Substitutions in a nanobody against flagellar FliJ

The target is a protein from Hyphomicrobiales annotated as flagellar FliJ, and the sequence used may be a single domain of it. The site is almost entirely helical, with nonpolar side chains set among acidic and basic ones.

Target sequence: MLPCPESDDVAVRQDALRREMKARLRADLRKAMKDRCNIETKVIRVLVAAIDNAEAPSVEAGDTASVHHDFLSGLAEVERPLLSRSRVRHILSTEVQERERAAAELERLEEMDRAEALRAEALIARRYIE

Starting nanobody, a VHH of 122 residues: QLQLVESGGGLVQPGGSLRLSCEASGFTFSRSLMGWYRQAPGKQRELVAFIFSRGFTHYADSVKGRFTISRDNAKNTVYLQMNSLRPEDTAIYYCATAGPGVSSVNPEDLYWGKGTPVTVSS

The predicted pose of the binder on its target:
Amino acid sequence: MLPCPESDDVAVRQDALRREMKARLRADLRKAMKDRCNIETKVIRVLVAAIDNAEAPSVEAGDTASVHHDFLSGLAEVERPLLSRSRVRHILSTEVQERERAAAELERLEEMDRAEALRAEALIARRYIE
Amino acid sequence: QLQLVESGGGLVQPGGSLRLSCEASGFTFSRSLMGWYRQAPGKQRELVAFIFSRGFTHYADSVKGRFTISRDNAKNTVYLQMNSLRPEDTAIYYCATAGPGVSSVNPEDLYWGKGTPVTVSS
């Protein structure tokens, strides 16, 4: 018997993919901390925080609809914003581009050690965009 | 006249090991990041590993724990030790560098060797 179409809800599927990404990031964070990989730990913490910040309802709601704040005081408990796979990829791509841009500026200033560190950070972040 | 010459590829059975070498010339090796990429038939060239001038290493998830990149600045050589080889590791392996004073890891910014073929099959 074929599964009902409602079990393939796009929002449910995208939420599952998001949870898989966060679970992967947190597992990799634990491993990087255990292995004392400082650059990897730093980057993964930033990525988790960027995704968590984008999921926070009060961050997005606070910009435009303060009138509904009391009305939706339980919003974080009942309704959470769902991030699509493309939205997560955009967040991660932004983190990569920022590091690559900063690295290029540091190369121009002949700060090669710092430039290489940012390039290594960008490589770590790019791992999760695939 | 930047040159990268890979060697050490060959035919190996699954579970086996190979050590690839890349001899570099025509640039200041000790100040350059070095990397390995691979390209399987019909697929895009993909990153395998990088080693930066200060020794930081990065690996693709598919090879982490099985492959080790290292460098010998006295010999201007970067190595890739490949252990626990699998049929899906079959590819042409390319040595790459951005050159001294450049830290880009984007494929379009890299100089490439001619590649060394690796075949993993029973």
């Amino acid at each position: 018997m074929l599964p009902c179409p409602e079990s393939d809800d796009v929002a449910v599927r995208q939420d599952a993919l998001r949870r898989e990404m966060k679970a992967r990031l947190r597992a990799d964070l634990r491993k990087a901390m255990k292995d004392r990989c400082n650059i990897e730990t730093k980057v993964i913490r930033v990525l988790v925080a960027a995704i968590d910040n984008a999921e926070a309802p009060s961050v997005e709601a606070g910009d435009t609809a303060s009138v509904h704040h009391d009305f939706l005081s339980g919003l974080a408990e009942v309704e959470r914003p769902l991030l699509s796979r493309s939205r997560v990829r955009h967040i991660l791509s932004t983190e990569v581009q920022e590091r690559e841009r900063a690295a290029a500026e540091l190369e121009r200033l002949e700060e090669m050690d710092r430039a290489e560190a940012l390039r290594a950070e960008a490589l770590i972040a790019r791992r999760y965009i695939e | 006249q930047l040159q990268l010459v890979e060697s050490g590829g060959g035919l190996v059975q699954p579970g086996g090991s190979l050590r690839l070498s890349c001899e570099a010339s025509g640039f200041t090796f000790s100040r350059s990041l070095m990397g390995w990429y691979r390209q399987a038939p019909g697929k895009q060239r993909e990153l395998v590993a990088f080693i930066f001038s200060r020794g930081f290493t990065h690996y693709a998830d598919s090879v982490k724990g099985r492959f080790t990149i290292s460098r010998d600045n006295a010999k201007n050589t970067v190595y890739l030790q490949m252990n626990s080889l699998r049929p899906e590791d079959t590819a042409i392996y390319y040595c790459a560098t951005a050159g001294p004073g450049v830290s880009s890891v984007n494929p379009e910014d890299l100089y490439w060797g001619k590649g060394t073929p690796v075949t993993v099959s029973s």

All structures and binding effects here are computed predictions, and none is a laboratory measurement. Residues are numbered sequentially along each chain, without an antibody numbering scheme. Every substitution is in the binder, and each step is built on and compared with the best design so far, called the reference.

1. Do lysine in place of Arg54, arginine in place of Tyr59 and arginine in place of Ser103 make a better binder? No, they are predicted to make a worse one. In the reference, binder Arg54 forms a salt bridge with target Asp113, binder Tyr59 grazes target Arg127, and binder Ser103 hydrogen-bonds to target Glu107 and Arg119. The variant cannot be placed reliably on the target. A long cation at position 103 may sit badly beside target Arg119, but the three effects cannot be separated.

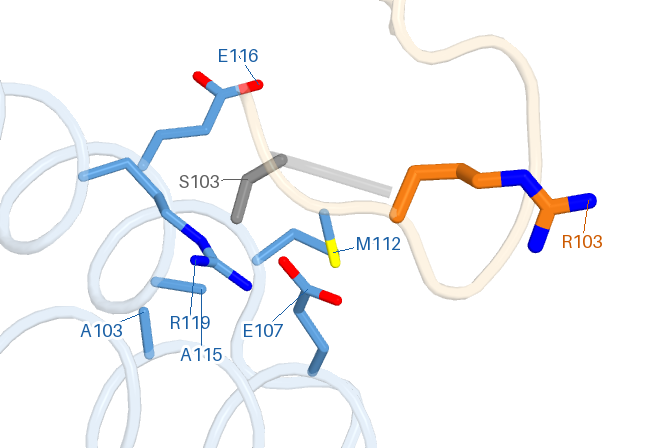
Arginine (orange) in place of Ser103 (gray), with the variant laid onto the reference pose and target residues, including Glu107, Glu116 and Arg119, in blue. Only one of the repeated predictions is pictured each time, with dashes for its possible hydrogen bonds; the text goes by what most predictions agree on, which may be fewer bonds.

2. Does alanine in place of Ser103 favour or disfavour binding? It disfavours binding in the prediction. This CDR3 serine rests against target Glu116 and Arg119 while making its hydrogen bonds, and the alanine variant has no dependable pose. Alanine is essentially serine without the hydroxyl, so that group's hydrogen bonding probably helps to locate the loop.

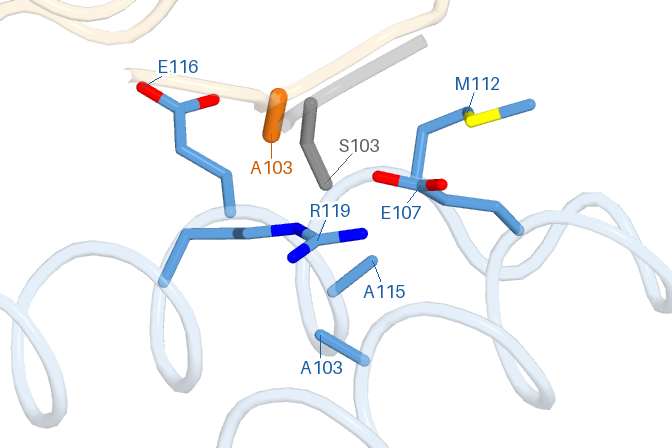
Alanine in place of Ser103, shown with target Glu107, Glu116 and Arg119.

3. With tyrosine in place of Phe52, would binding suffer? Yes, it is expected to suffer. The CDR2 phenylalanine lies against target Glu116, Arg119, Ala120 and Leu123, along one face of a helix. Where the tyrosine would sit is uncertain, but its added hydroxyl may lack room or a polar partner there.

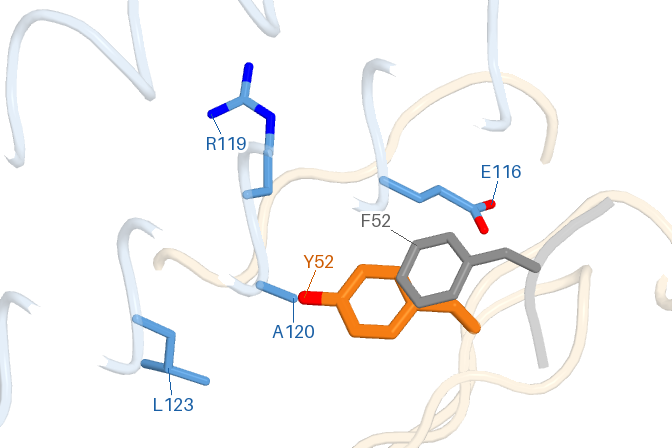
Tyrosine in place of Phe52, beside target Glu116, Arg119, Ala120 and Leu123.

4. Is the variant with lysine in place of Val102 worth pursuing? Yes, it is predicted to bind better, and it becomes the reference. Both valine and lysine only brush target Glu107 and Met112, and binder Asp61 loses a salt bridge with target Arg24, so the contacts do not explain the gain. One possibility is a longer-range attraction between the lysine and this acidic stretch of the target.

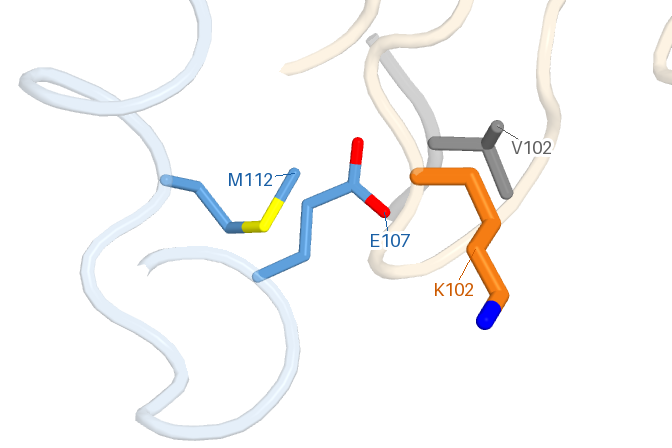
Lysine in place of Val102, near target Glu107 and Met112.

5. Is it correct to say that isoleucine in place of Phe52, tyrosine in place of Ser53 and aspartate in place of Ser103 together outperform the reference? No, the variant is predicted to underperform by a wide margin. The substitutions remove the ring lying on the target helix, the serine that hydrogen-bonds to target Glu116, and the serine that bonds to target Glu107 and Arg119. No trustworthy arrangement emerges. The aspartate could be repelled by the target's glutamates, though any of the three may contribute.

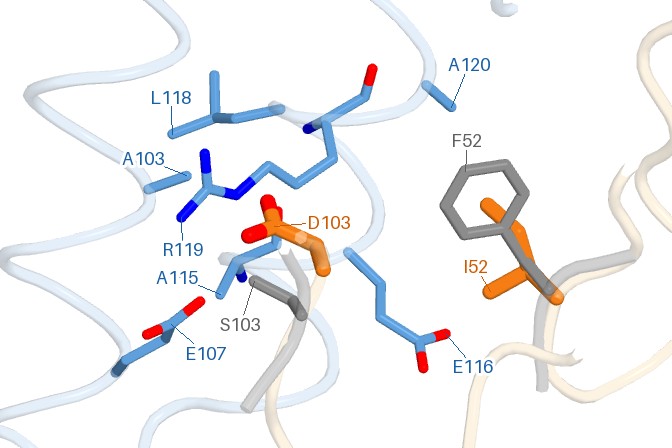
Aspartate in place of Ser103 and isoleucine in place of Phe52, laid onto the reference pose with target Glu107, Glu116, Arg119 and Ala120.

6. Is the effect of tyrosine in place of Ser103 on affinity positive, negative or null? The computed effect is negative. Tyrosine leans on target Arg119 but makes none of the serine's hydrogen bonds, and the binder shifts. New hydrogen bonds, from binder Arg54 to target Glu116 and from binder His58 to target Glu40, apparently do not compensate. A hydroxyl on a large ring probably reaches too far to do the serine's job.

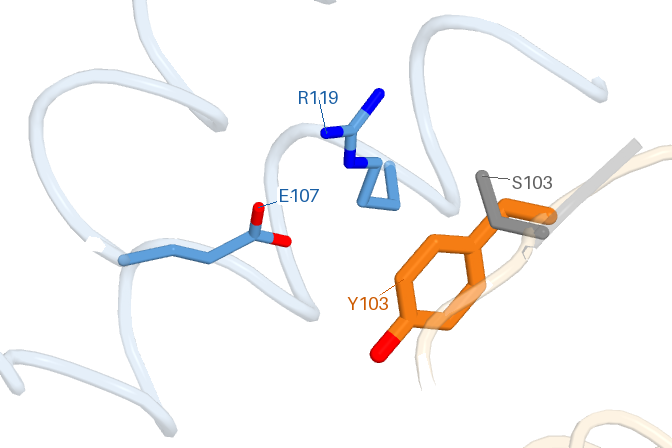
Tyrosine in place of Ser103 near target Glu107 and Arg119, with the old binder laid onto the new pose.

7. Does isoleucine in place of Phe52, on its own, make a better binder? No, the prediction is a far worse one. The phenylalanine covers the target helix from Glu116 to Leu123, whereas the variant finds no convincing position. Nonpolar character is evidently not enough, and a shorter side chain that branches next to the backbone may cover this surface poorly.

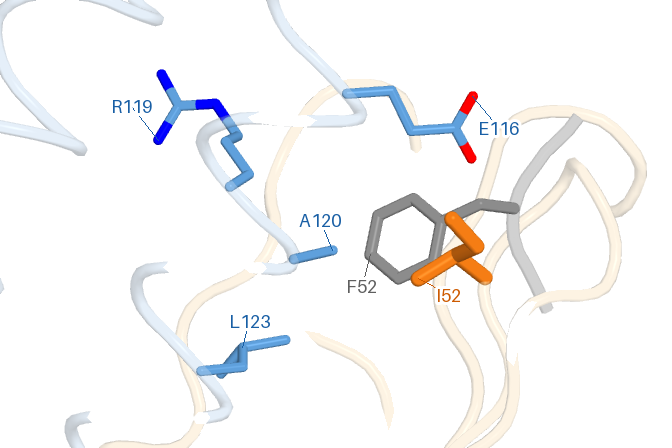
Isoleucine in place of Phe52, beside target Glu116, Arg119, Ala120 and Leu123.

8. Do histidine in place of Arg54, aspartate in place of His58 and tyrosine in place of Lys102 favour or disfavour binding? They strongly disfavour it in the model. Histidine, being mostly neutral, is unlikely to keep the arginine's salt bridge with target Asp113. Aspartate puts a charge where binder His58 meets nonpolar target Leu123, and tyrosine displaces the lysine adopted in step 4. Each is a plausible cost, but none is isolated and the variant's contacts are unresolved.

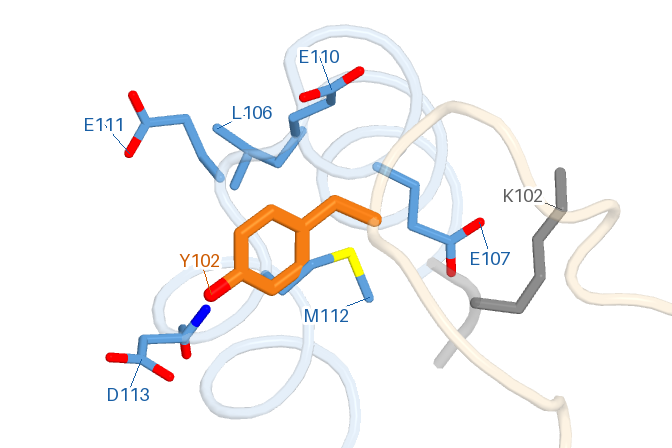
Tyrosine in place of Lys102, laid onto the reference pose near target Glu107, Glu110, Glu111 and Met112.

9. With leucine in place of Phe52, would binding suffer? Yes, predicted binding suffers greatly. The ring's contacts with target Glu116, Arg119, Ala120 and Leu123 give way to an ill-defined complex. Tyrosine, isoleucine and leucine have now all fallen short, which suggests that this pose, with these neighbouring residues, depends on phenylalanine's shape.

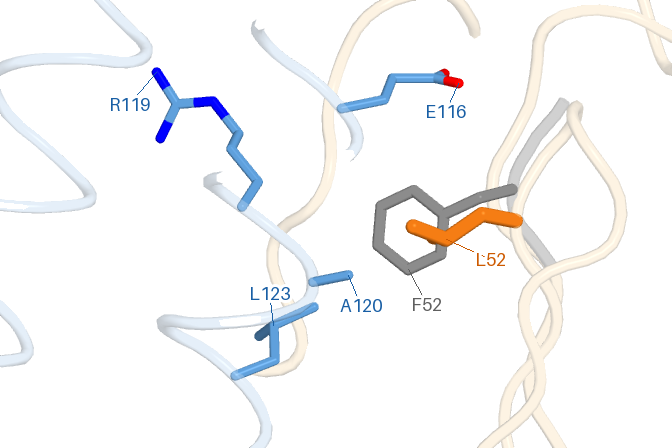
Leucine in place of Phe52, beside target Glu116, Arg119, Ala120 and Leu123.

10. Is the variant with aspartate in place of Gly101 worth pursuing? Not for binding, which is predicted to be about the same, so glycine stays. Either residue only skims target Glu107 and Met112. Binder His58 gains a hydrogen bond to target Arg127, and binder Asp61 and Lys102 gain salt bridges to target Arg24 and Glu107 respectively, while binder Ser103 loses its packing against target Glu107. Extra polar contacts need not bring a net gain, perhaps because water competes for them.

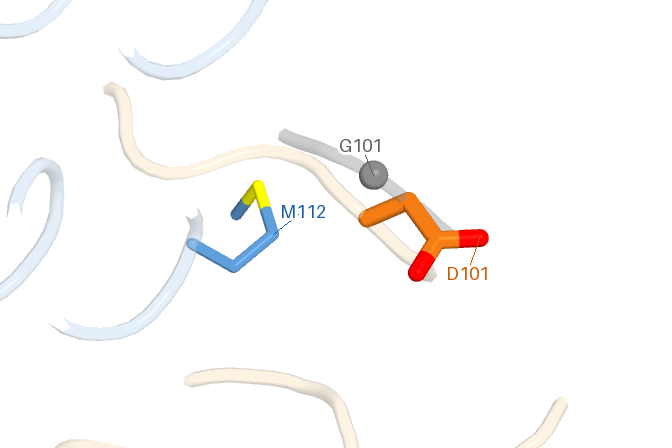
Aspartate in place of Gly101, near target Met112.

11. Is it correct to say that alanine in place of Ser103, now alongside binder Lys102, outperforms the reference? No, it is computed to fall far below it. The serine still hydrogen-bonds to target Glu107 and Arg119 in the reference, and the alanine variant again has no settled placement. The lysine next door does not appear to make the hydroxyl dispensable.

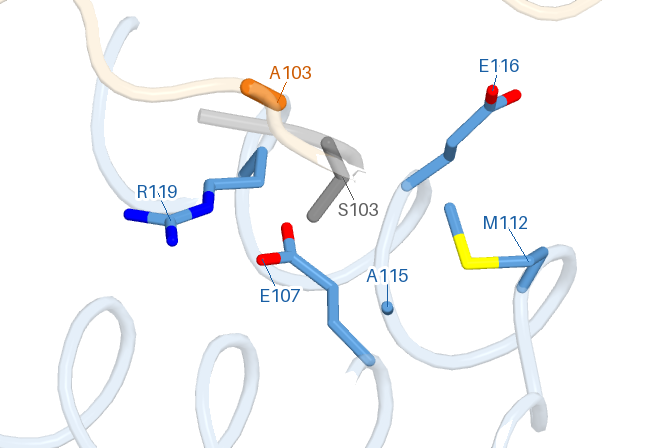
Alanine in place of Ser103, shown with target Glu107, Ala115, Glu116 and Arg119.

12. Is the effect of tyrosine in place of His58 on affinity positive, negative or null? It is predicted to be positive, and Tyr58 joins Lys102 in the reference. The histidine rests only on target Leu123, while tyrosine also reaches target Ile124 and Arg127. Binder Asp61 regains its salt bridge with target Arg24 as well. The larger ring probably helps by covering more of the helix's nonpolar surface.

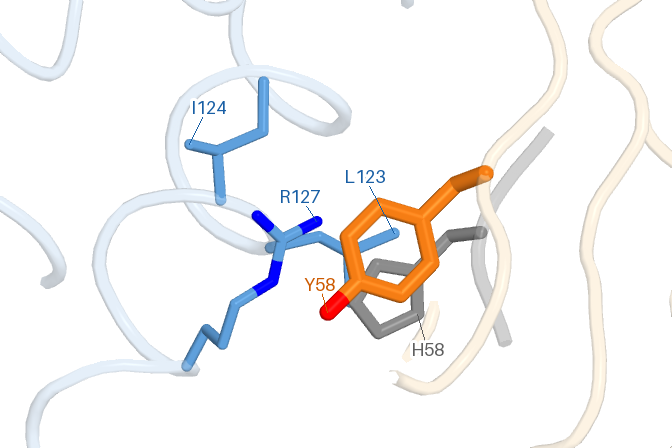
Tyrosine in place of His58, beside target Leu123, Ile124 and Arg127.

13. Do leucine in place of Phe52, isoleucine in place of Phe56 and tyrosine in place of Ser104 make a better binder? Yes, in the prediction they do, and all three are carried forward. Leucine keeps contact with target Glu116 and Ala120 but gives up Arg119 and Leu123, while isoleucine keeps target Ile39 and gives up Ala120. Tyrosine lightly touches target Arg119 and Leu123, where serine grazed Glu107 and Arg119. The pose shifts, bringing binder Leu33 and Phe50 onto target Ala120 and giving Leu33 a backbone hydrogen bond with target Glu116. Meanwhile, binder Tyr58 leaves target Leu123, and binder Asp61 loses its bridges to target Arg24 and Arg127. Since leucine alone does badly in step 9, the substitutions seem to cooperate in reseating the binder.

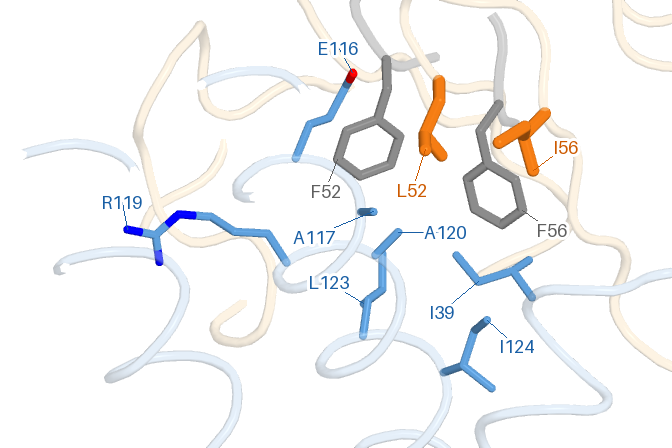
Leucine in place of Phe52 and isoleucine in place of Phe56, with target Ile39, Glu116, Ala120 and Leu123.

14. Does serine in place of Tyr104 favour or disfavour binding? This reversal is predicted to disfavour it strongly. The tyrosine makes only glancing contact with target Arg119 and Leu123, yet without it the binder cannot be positioned with confidence. Those contacts do not explain so large a loss, and the ring may instead support the shape of CDR3.

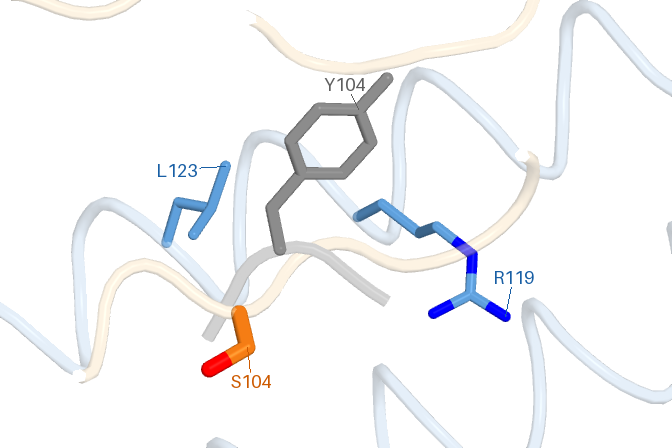
Serine in place of Tyr104, near target Arg119 and Leu123.

15. With threonine in place of Ser53, glutamine in place of Thr57 and leucine in place of Gly101, would binding suffer? Yes, it is expected to suffer severely. Binder Ser53 hydrogen-bonds to target Glu116, whereas the old threonine just reaches target Cys37 and Ile39, and the glycine skims target Glu107, Met112 and Arg119. The variant's geometry is uncertain. All three substitutions add bulk, which could crowd the hydrogen bonds or reshape a loop, but no single one can be blamed.

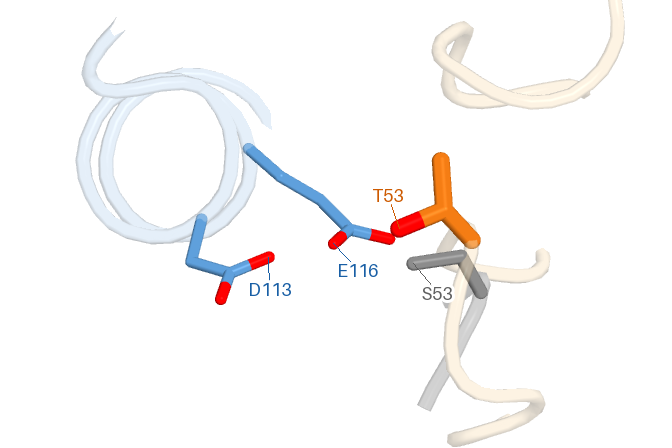
Threonine in place of Ser53, near target Asp113 and Glu116.

16. Is the variant with phenylalanine in place of Leu52 worth pursuing? No, it is predicted to bind far worse. Leucine fits against target Glu116 and Ala120, and restoring the ring leaves no reliable pose. With binder Leu33 and Phe50 now also against target Ala120, there may be too little room. The preference of step 9 is reversed, so the favoured side chain depends on its neighbours.

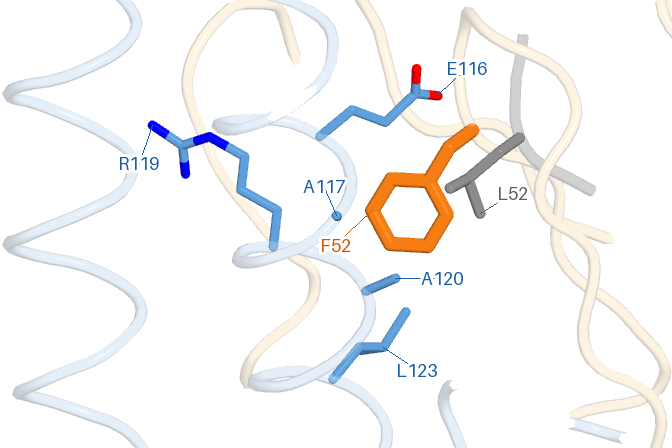
Phenylalanine in place of Leu52, beside target Glu116, Ala117, Arg119, Ala120 and Leu123.

17. Is it correct to say that methionine in place of Ile56, glutamate in place of Ser103 and lysine in place of Tyr104 together outperform the reference? No, modelled binding is far poorer. Methionine retains the contact with target Ile39. The serine, however, now hydrogen-bonds to target Glu100, and glutamate finds no lasting partner. Lysine brings a positive charge close to target Arg119, which the tyrosine merely brushed. The binder shifts and makes new CDR3 contacts, but its Leu52 and Arg54 stop packing against target Ala120 and Asp113 respectively. Charge repulsion is a plausible cause, although the effects are not separated.

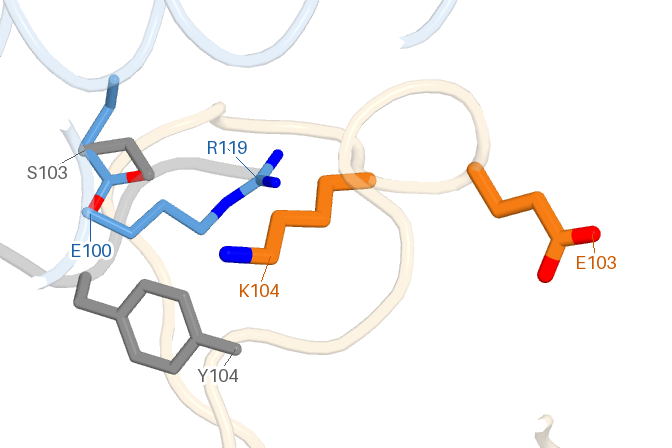
Lysine in place of Tyr104 and glutamate in place of Ser103 near target Glu100 and Arg119, with the old binder laid onto the new pose.

18. Is the combined effect of tyrosine in place of Phe50, glutamine in place of Arg54 and lysine in place of Tyr58 on affinity positive, negative or null? The predicted effect is strongly negative. In the reference, the phenylalanine covers target Ala120, Leu123 and Ile124, the arginine pairs with target Asp113, and the tyrosine lies on target Glu40 and Ile124. No clear binding geometry emerges for the variant. Adding polar groups over a nonpolar patch and removing a complementary charge could both contribute.

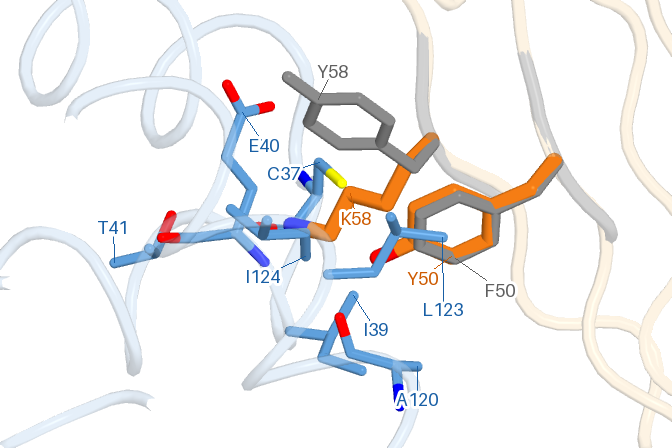
Lysine in place of Tyr58 and tyrosine in place of Phe50, laid onto the reference pose with target Ile39, Glu40, Ala120, Leu123 and Ile124.

The best design overall comes from step 13 and differs from the start by Leu52, Ile56, Tyr58, Lys102 and Tyr104. It is predicted to bind far better than the starting nanobody, with moderate confidence in its modelled interface.

Final sequence: QLQLVESGGGLVQPGGSLRLSCEASGFTFSRSLMGWYRQAPGKQRELVAFILSRGITYYADSVKGRFTISRDNAKNTVYLQMNSLRPEDTAIYYCATAGPGKSYVNPEDLYWGKGTPVTVSS

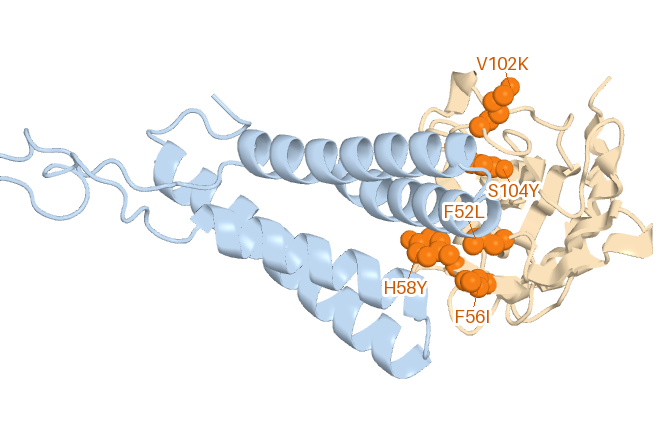
The whole final complex, with the target pale blue, the binder pale orange and the side chains that differ from the start as orange spheres.

Against this target, the predictions favour a largely nonpolar CDR2 surface over target Ile39, Ala120, Leu123 and Ile124. Binder Phe50, Leu52, Ile56 and Tyr58 supply it, helped by Leu33 and Leu47 from outside that loop. Binder position 58 does better with tyrosine than with histidine. Position 52 needs a nonpolar side chain matched to its neighbours: phenylalanine with Phe56 and Ser104, but leucine with Ile56 and Tyr104.

Around that core, the favoured design has small hydrogen-bonding residues, with binder Ser53 meeting target Glu116 and binder Ser103 meeting target Glu100. It also offers positive charges, with binder Arg54 and Lys64 pairing with target Asp113 and Glu40. Of these four binder residues, only Ser103 is tested alone. Binder Lys102 and Tyr104 are also favoured despite sparse direct contact.

The predictions argue against removing the hydroxyl or adding bulk at binder position 103, and against reverting Leu52 or Tyr104 singly. Less firmly, because the evidence comes from combined substitutions, they discourage placing charges on the nonpolar patch or like charges beside target Glu100 and Arg119.